# Minibinder edits against a SciE-type virulence protein

The target is the SciE-type virulence protein from Achromobacter.

Target sequence: MPPIDDQIAKPRDSLRHLLGGRTLAAAIDDAAIQLRKQPAHVSLRWLLFQLLCLEGDWPRALKQLQVWASLDTDHLREAQMLRELLRAESYRAEVMKGRKQPGWLDEPPAWTSLLSQAAAALAGAHPEYADDLRRRALDNAPDAPGHANPGTGFSWISDSDTRLGPICELMFSGGYRWVPFACIASLSFPPVARALDLIWRPCKVTLHDNTVLSTYMPSRYPLIQGETDAQKLGAVTVWHDRSETTVTGVGQRTWITDSGEIGMLNVLSMHFEGQSIEVA

Starting binder: GASEEQKEAIAREIKKILDENADDPIKGLFKVLRLAQEATGSFSAVYKINSLFRKNGRLDVEEVLEIIAKAL

Modelled complex:
């Protein structure tokens, strides 16, 4: 196994050339100015698209993606996949605000549907009811023991954002789905290599029934308003109390375990013991 | 709710963990999170304690006890 440090660029280090010491807004403006001079410049168009996604300016990002796709027929497949991710990101924002229900793989366990109902109750200005639902959901969620690479073993894992708890957000085939950690046998990520990986990481998911899914997992929590560049790039995460049971994050996805916190951008794989028939 | 005897025992254990790990507050945090999960079986209690630490940079015995006792 190769040394992990040799294969993983720190997210901050891999992006320093992207911004060159500028703010994200300034880097966007600079790229746009250069593109007016060279409208068919392929790599600069791609750069602007990525910067706009980091900024969360989805309408402009989509316009740049359409132009990038038109510049080379070899781009059409990736452009279609990225349009699906943009659509899924829009749907995700509504789910996380409690305005829409997530997708599922199969019939969801009762505890997971209680989480989506809690989000809807909070959005409907019923915080005490939302807190009751979330407490019941999280307290009935099964533990998912496993280990992370790099990292260590744990007897339980959850998202630090309590809207999700021990649920993974997954995007594939244009859909946005909640999949409990308890269903997952392994997660595999390529090393972080490009700016879009700070938003959506490719993720190979193997379920306990040996189903393999080629997905993307959101690498940061949904943007709200007023985020700093550091939050948008996943260099920091800040937390907001929304109700007695609701803590939401802005920044890099962070899992909590009984062994410590795990920042998603540092993970290459996770393996779970999960589902087995207990042997006495 | 938890009996006063239960609350006193839990408070002593929280204080012991925090005192023993005063030089490494993050280690102390995760020992308290383990205690909370073992005592209550409650992710919601675990999340509340973790959120409290992130917000304040430290844990207070009485605030942690209140969270655990409410989850019992």
């Amino acid at each position: 196994m190769p040394p992990i440090d040799d294969q993983i660029a720190k997210p901050r280090d891999s992006l320093r050339h992207l911004l060159g010491g500028r703010t994200l807004a300034a880097a966007i403006d600079d790229a746009a100015i250069q593109l007016r001079k060279q409208p068919a410049h392929v790599s600069l168009r791609w750069l602007l698209f990525q910067l706009l996604c980091l900024e969360g300016d989805w309408p402009r990002a989509l316009k740049q993606l359409q132009v990038w796709a038109s510049l080379d027929t070899d781009h059409l497949r990736e452009a279609q996949m990225l349009r699906e991710l943009l659509r899924a990101e829009s749907y995700r924002a509504e789910v996380m605000k409690g305005r829409k229900q997530p997708g599922w793989l199969d019939e969801p366990p009762a505890w997971t549907s209680l989480l989506s109902q809690a989000a809807a109750a909070l959005a409907g200005a019923h915080p005490e009811y939302a807190d009751d639902l979330r407490r019941r959901a999280l307290d009935n969620a099964p533990d998912a023991p496993g280990h992370a690479n790099p990292g260590t073993g744990f007897s339980w894992i959850s998202d630090s954002d309590t809207r999700l708890g021990p649920i993974c957000e997954l995007m594939f085939s244009g859909g946005y789905r909640w999949v409990p950690f308890a269903c997952i046998a392994s997660l595999s990520f390529p090393p972080v290599a490009r700016a879009l990986d700070l938003i959506w990481r490719p993720c190979k998911v193997t379920l306990h029934d040996n189903t393999v899914l080629s997905t993307y997992m959101p690498s940061r929590y949904p943007l709200i308003q007023g985020e700093t560049d550091a939050q948008k790039l996943g260099a920091v995460t800040v937390w907001h109390d929304r109700s007695e049971t609701t803590v939401t994050g802005v920044g890099q996805r962070t899992w909590i375990t009984d062994s410590g916190e795990i920042g998603m951008l540092n993970v290459l794989s996770m393996h779970f013991e999960g589902q087995s028939i207990e042997v006495a | 709710g938890a009996s006063e005897e239960q609350k006193e025992a839990i408070a002593r254990e929280i204080k012991k963990i925090l005192d023993e790990n005063a030089d490494d507050p993050i280690k102390g945090l995760f020992k308290v999170l383990r205690l909370a999960q073992e005592a209550t079986g409650s992710f919601s209690a675990v999340y509340k304690i973790n959120s409290l630490f992130r917000k304040n940079g430290r844990l207070d015995v009485e605030e942690v006890l209140e969270i655990i006792a409410k989850a019992l």

All structures and binding outcomes here are computer predictions, not measurements.

## Binder helices 2 and 3

Round 1 tests S44N. Set against the starting design, the variant is predicted to bind far tighter. With serine at this helix 3 position, the binder has no reliable placement. N44 rests against target R135 and hydrogen-bonds to its backbone and to target D139. The longer amide probably reaches polar partners that serine cannot. This variant becomes the incumbent, the best design so far.

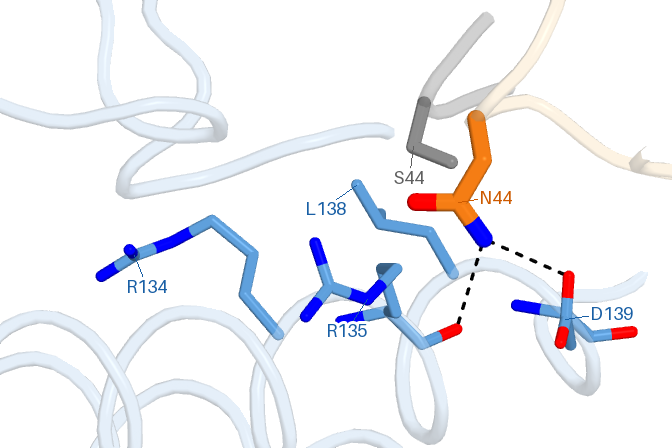
S44N beside target R135 and D139, with the old side chain gray, the new one orange and target residues blue. Only one of the repeated predictions is pictured each time, with dashes for its possible hydrogen bonds; the text follows the consensus of the predictions, so the two can differ.

In round 2, engineering F30Q into helix 2 gives the target a far looser predicted partner. F30 lies against target I256, G260 and E261, whereas the variant has no dependable pose. A flat ring likely covers the isoleucine and the exposed glycine backbone better than a flexible, polar glutamine. F30 stays.

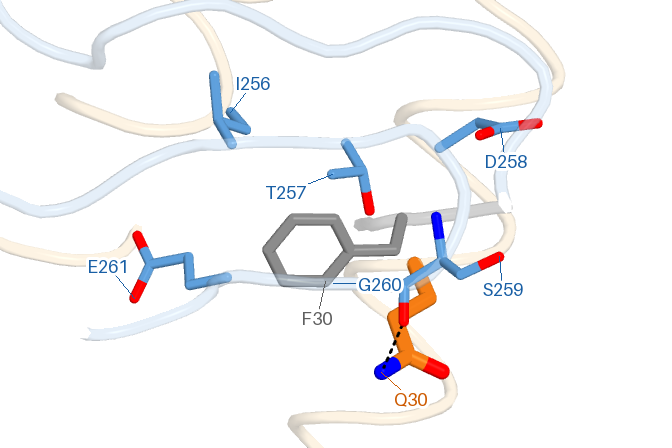
F30Q beside target I256, G260 and E261.

Round 3's R34E/S42A variant is expected to bind far less avidly than the incumbent. R34, on helix 2, forms a salt bridge with target D258, and the loop residue S42 hydrogen-bonds to target D139. Glutamate would repel the first aspartate and alanine cannot donate a side-chain hydrogen bond to the second, so either edit could explain why the pose becomes uncertain. Neither is kept.

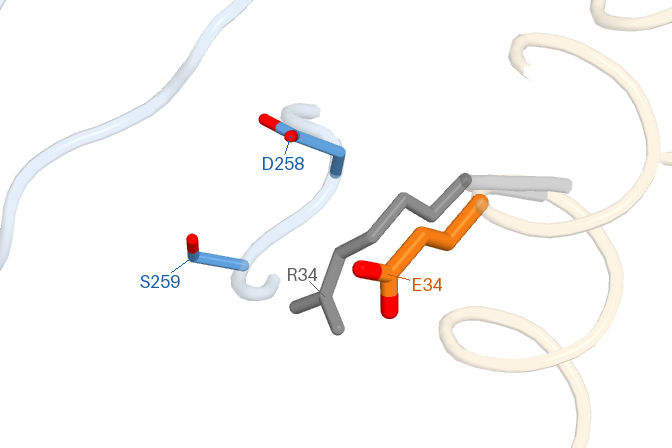
R34E beside target D258 and S259.

Round 4 sets F43R/N44A against the incumbent, and the prediction is far weaker binding. F43, on helix 3, nestles among target L138, A141, W156, S158 and P166. Arginine brings charge to this largely nonpolar site while alanine removes the N44 amide, and no clear binding mode remains. The two effects cannot be separated, and both edits are dropped.

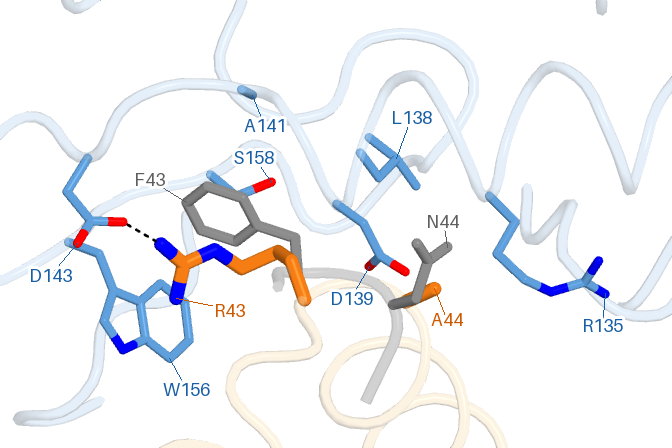
F43R/N44A near target R135, L138, D139 and W156.

With N44H in round 5, the target is predicted to find the binder a far looser partner. The variant cannot be placed with confidence. Histidine can form hydrogen bonds, but its ring may not reproduce the amide's geometry toward target R135 and D139. N44 is retained.

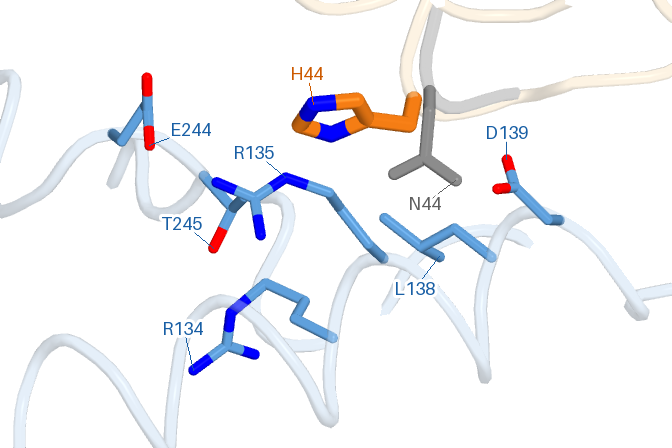
N44H beside target R135, L138 and D139.

## The length of helix 3 and the target's D258 loop

Round 6's Y47F/R54E variant is likely to bind about as well as the incumbent. Both sites lie on helix 3. F47 keeps tyrosine's packing against target L138, S160 and T162 but loses its hydrogen bonds to S158 and the D159 backbone. E54 gives up arginine's contact with target W239 and sits near the like-charged E261. A new backbone hydrogen bond between binder F43 and target L138 may offset these losses. The incumbent stands.

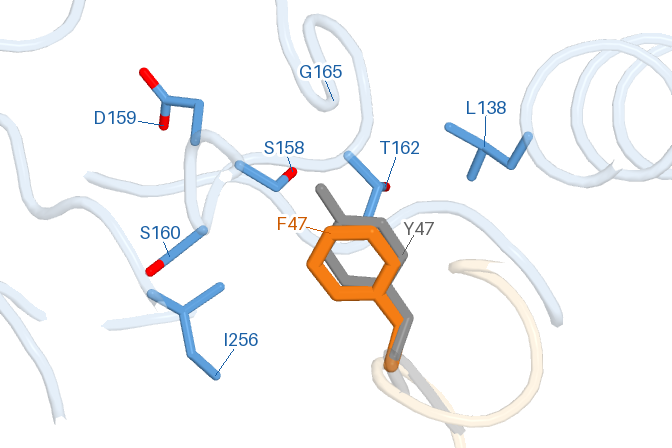
Y47F beside target L138, S158, D159, S160 and T162.

Round 7 compares N44Y with the incumbent: the variant binds far more weakly in the model. The asparagine's hydrogen bonds to target R135 and D139 give way to an unresolved pose. As with histidine, a bulky ring seems a poor fit here, and the edit is discarded.

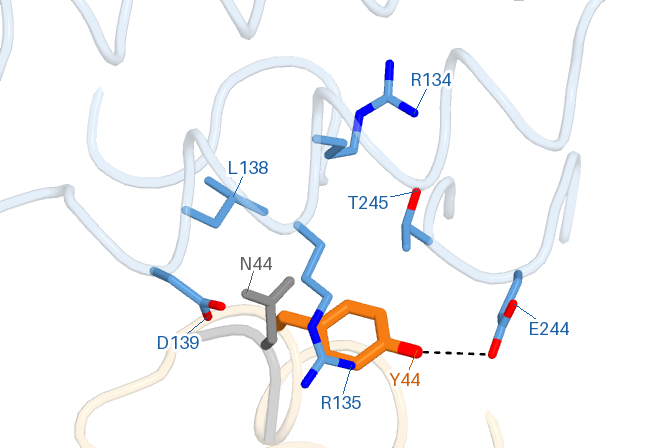
N44Y beside target R135, D139 and T245.

Building in R34L/R54Q in round 8 makes the binder a far looser predicted partner, with no reliable pose. Leucine cannot replace the R34 salt bridge to target D258, and glutamine has less reach than the arginine that meets target W239. Since round 6 tolerated a change at binder position 54, R34L is the likelier cause, though it is not tested alone. Both arginines stay.

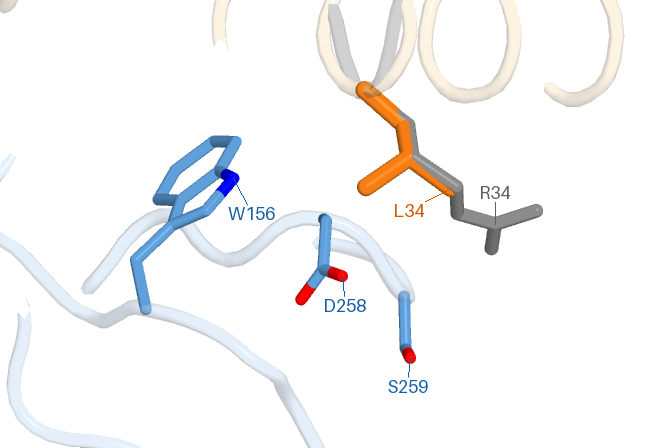
R34L beside target W156, D258 and S259, with the variant laid onto the earlier design's pose.

The N44V variant of round 9 is expected to bind less avidly than the incumbent. Valine packs against target R135 and L138 but loses both of asparagine's hydrogen bonds, and a new salt bridge from binder K70 to target E244 does not make up the difference. Its compact shape may be why it keeps a pose where the rings do not. N44 remains.

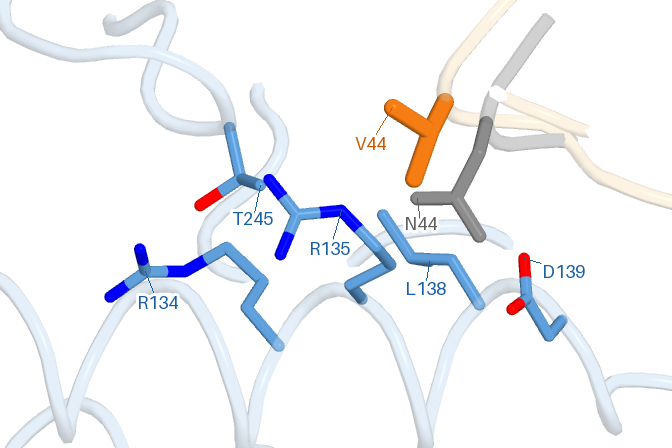
N44V beside target R135, L138 and D139.

## The target surface around W156 and I256

Round 10 weighs F30P/L33F against the incumbent, and the variant is predicted to bind far more weakly. F30 and L33, a turn apart on helix 2, together cover target I256, with L33 also touching W156. Proline removes a ring and may distort the helix, while phenylalanine may crowd the leucine's space. The placement becomes unreliable and neither edit is adopted.

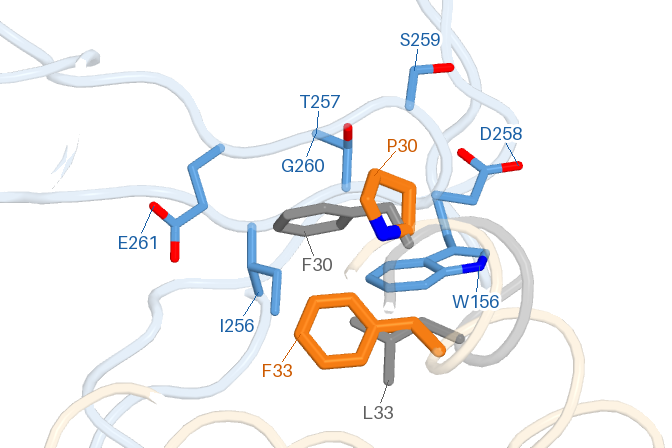
F30P/L33F beside target W156, I256 and G260.

If K27A/Y47H is introduced, as in round 11, the target gains a tighter predicted partner. Binder position 27, on helix 2, makes no lasting target contact before or after. H47 preserves the hydrogen bonds to target S158 and the D159 backbone and the packing on S160 and T162, but leaves L138.

Elsewhere, binder F43 gains a backbone hydrogen bond to target L138 and binder S51 bonds to target D241, while N44 loses its links to R135 and D139. The smaller ring may let helix 3 settle differently, although neither edit can be credited alone. Both pass into the new incumbent.

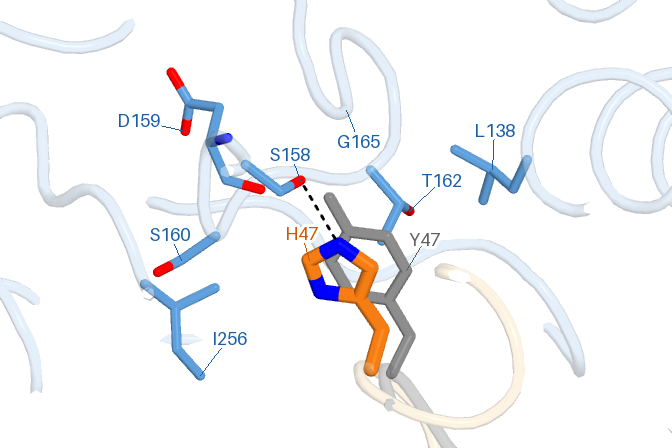
Y47H beside target S158, D159, S160 and T162.

Round 12's Q37R variant is likely to bind far more avidly than the incumbent. On helix 2, Q37 hydrogen-bonds to target D143 and leans on W156. Arginine keeps the tryptophan contact, forms a salt bridge with D143 and adds a hydrogen bond to the target's A141 backbone. Its length and charge appear well matched to an aromatic surface with an acidic rim. Binder N44 also picks up target T245, while S42 loses packing against target D139. Q37R is carried forward.

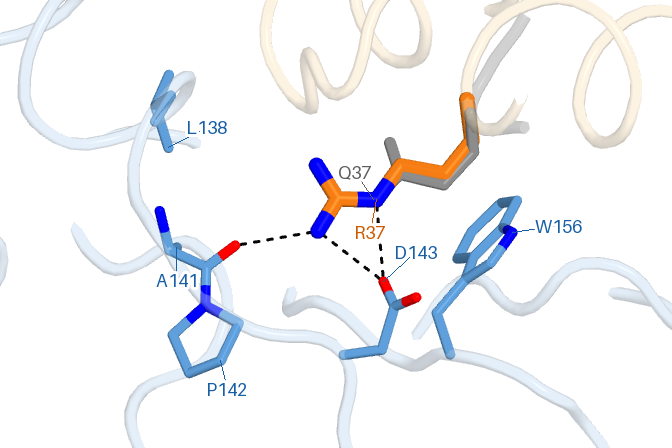
Q37R beside target A141, D143 and W156.

Round 13 pits L33V/R37L against the incumbent, and modelled binding is far weaker, with no settled pose. Valine may be too short to span target W156 and I256, and leucine cannot make arginine's bonds to target A141 and D143. Either loss could be responsible, and both edits are set aside.

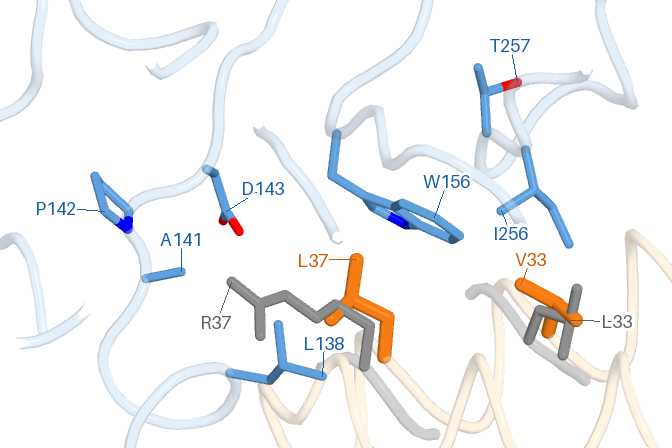
L33V/R37L near target A141, D143, W156 and I256.

## The two ends of helix 3's contact face

With F43V/N44Q in round 14, the target is expected to find the binder a far looser partner. Valine would fill much less of the site between target L138, W156 and P166, and glutamine lengthens a side chain that now lies against target L138 and T245. The pose becomes uncertain, possibly through both changes, and the incumbent holds.

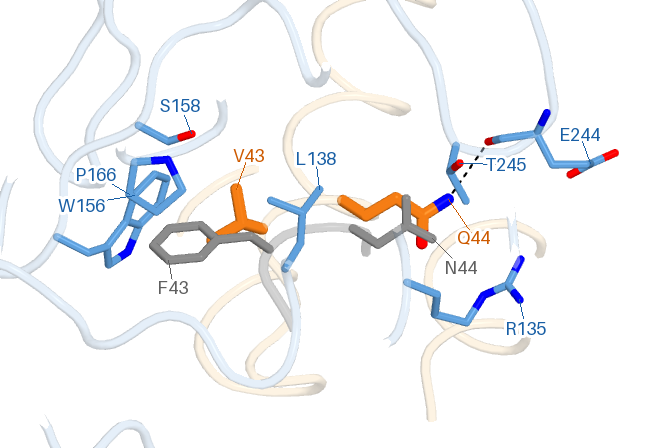
F43V/N44Q near target L138, W156, P166 and T245.

The R54Y variant of round 15 is predicted to bind less avidly than the incumbent. By now R54 both touches target W239 and forms a salt bridge with E261, and tyrosine keeps only the packing. Binder K48 gains bonds to target D241 and the S243 backbone, but binder F30 slips off target D258 and S259. The lost charge pair may matter in this pose, although the earlier one tolerated glutamate alongside Y47F. R54 stays.

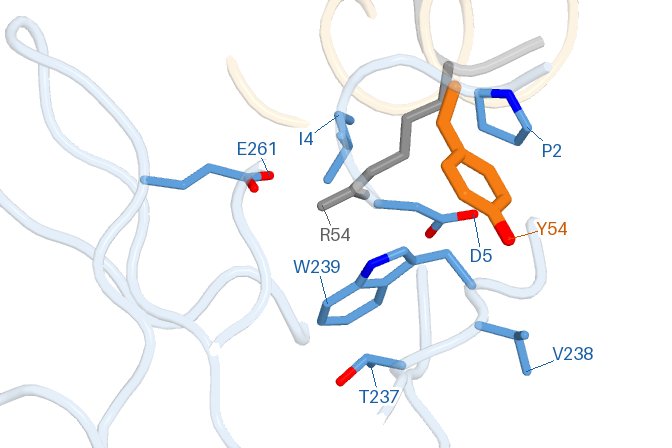
R54Y beside target W239 and E261.

Round 16 compares F43R/H47Y with the incumbent: the variant is computed to bind more weakly. R43 hydrogen-bonds to the target backbone at L138, A141 and P142 and pairs with D143, but no longer touches W156, S158 or P166. Y47 again packs on target L138 and bonds to S158 and the D159 backbone. Meanwhile, binder L33 leaves target W156 and I256, and binder F30 leaves D258. The added polar bonds apparently do not repay the lost nonpolar packing, and neither edit is kept.

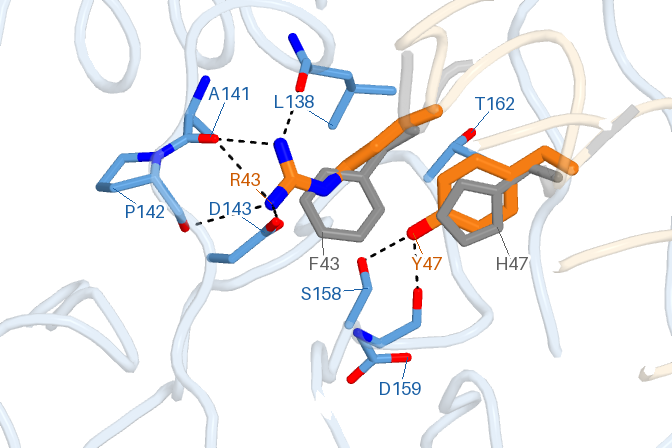
F43R/H47Y near target L138, A141, D143 and S158.

## The interface as a whole

The best design comes from round 12. It carries K27A/Q37R/S44N/Y47H, has a confidently modelled interface and is predicted to bind far tighter than the start.

Final binder: GASEEQKEAIAREIKKILDENADDPIAGLFKVLRLAREATGSFNAVHKINSLFRKNGRLDVEEVLEIIAKAL

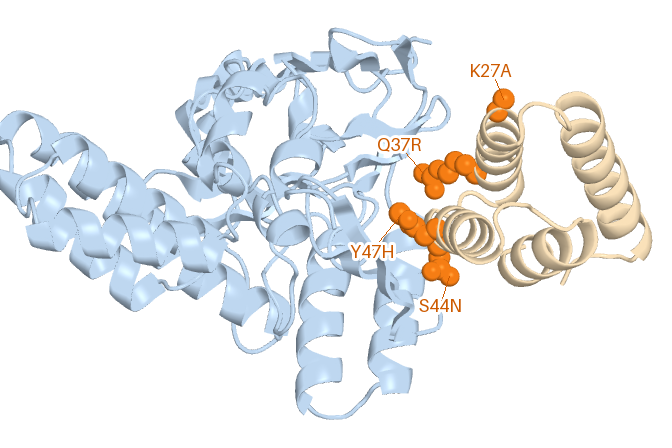
The final complex, with the target pale blue, the binder pale orange and side chains that differ from the start as orange spheres.

The predictions favor a nonpolar center over target L138, W156 and I256, supplied by aromatic rings at binder positions 30 and 43, leucine at 33 and valine at 46. Around it, they favor arginines at binder positions 34, 37 and 54, facing target D258, D143 and E261. Binder S42, H47 and S51 add hydrogen bonds to target D139, S158 and D241. At binder position 44, asparagine fares best of the residues tried, although its early hydrogen bonds do not persist and the contacts only partly explain the preference.

Single edits argue against glutamine at binder position 30, serine, valine or a ring at 44, and tyrosine at 54. Paired edits suggest, less firmly, avoiding a smaller or charged residue at 43, a change of size at 33, and loss of the positive charge at 34 or 37.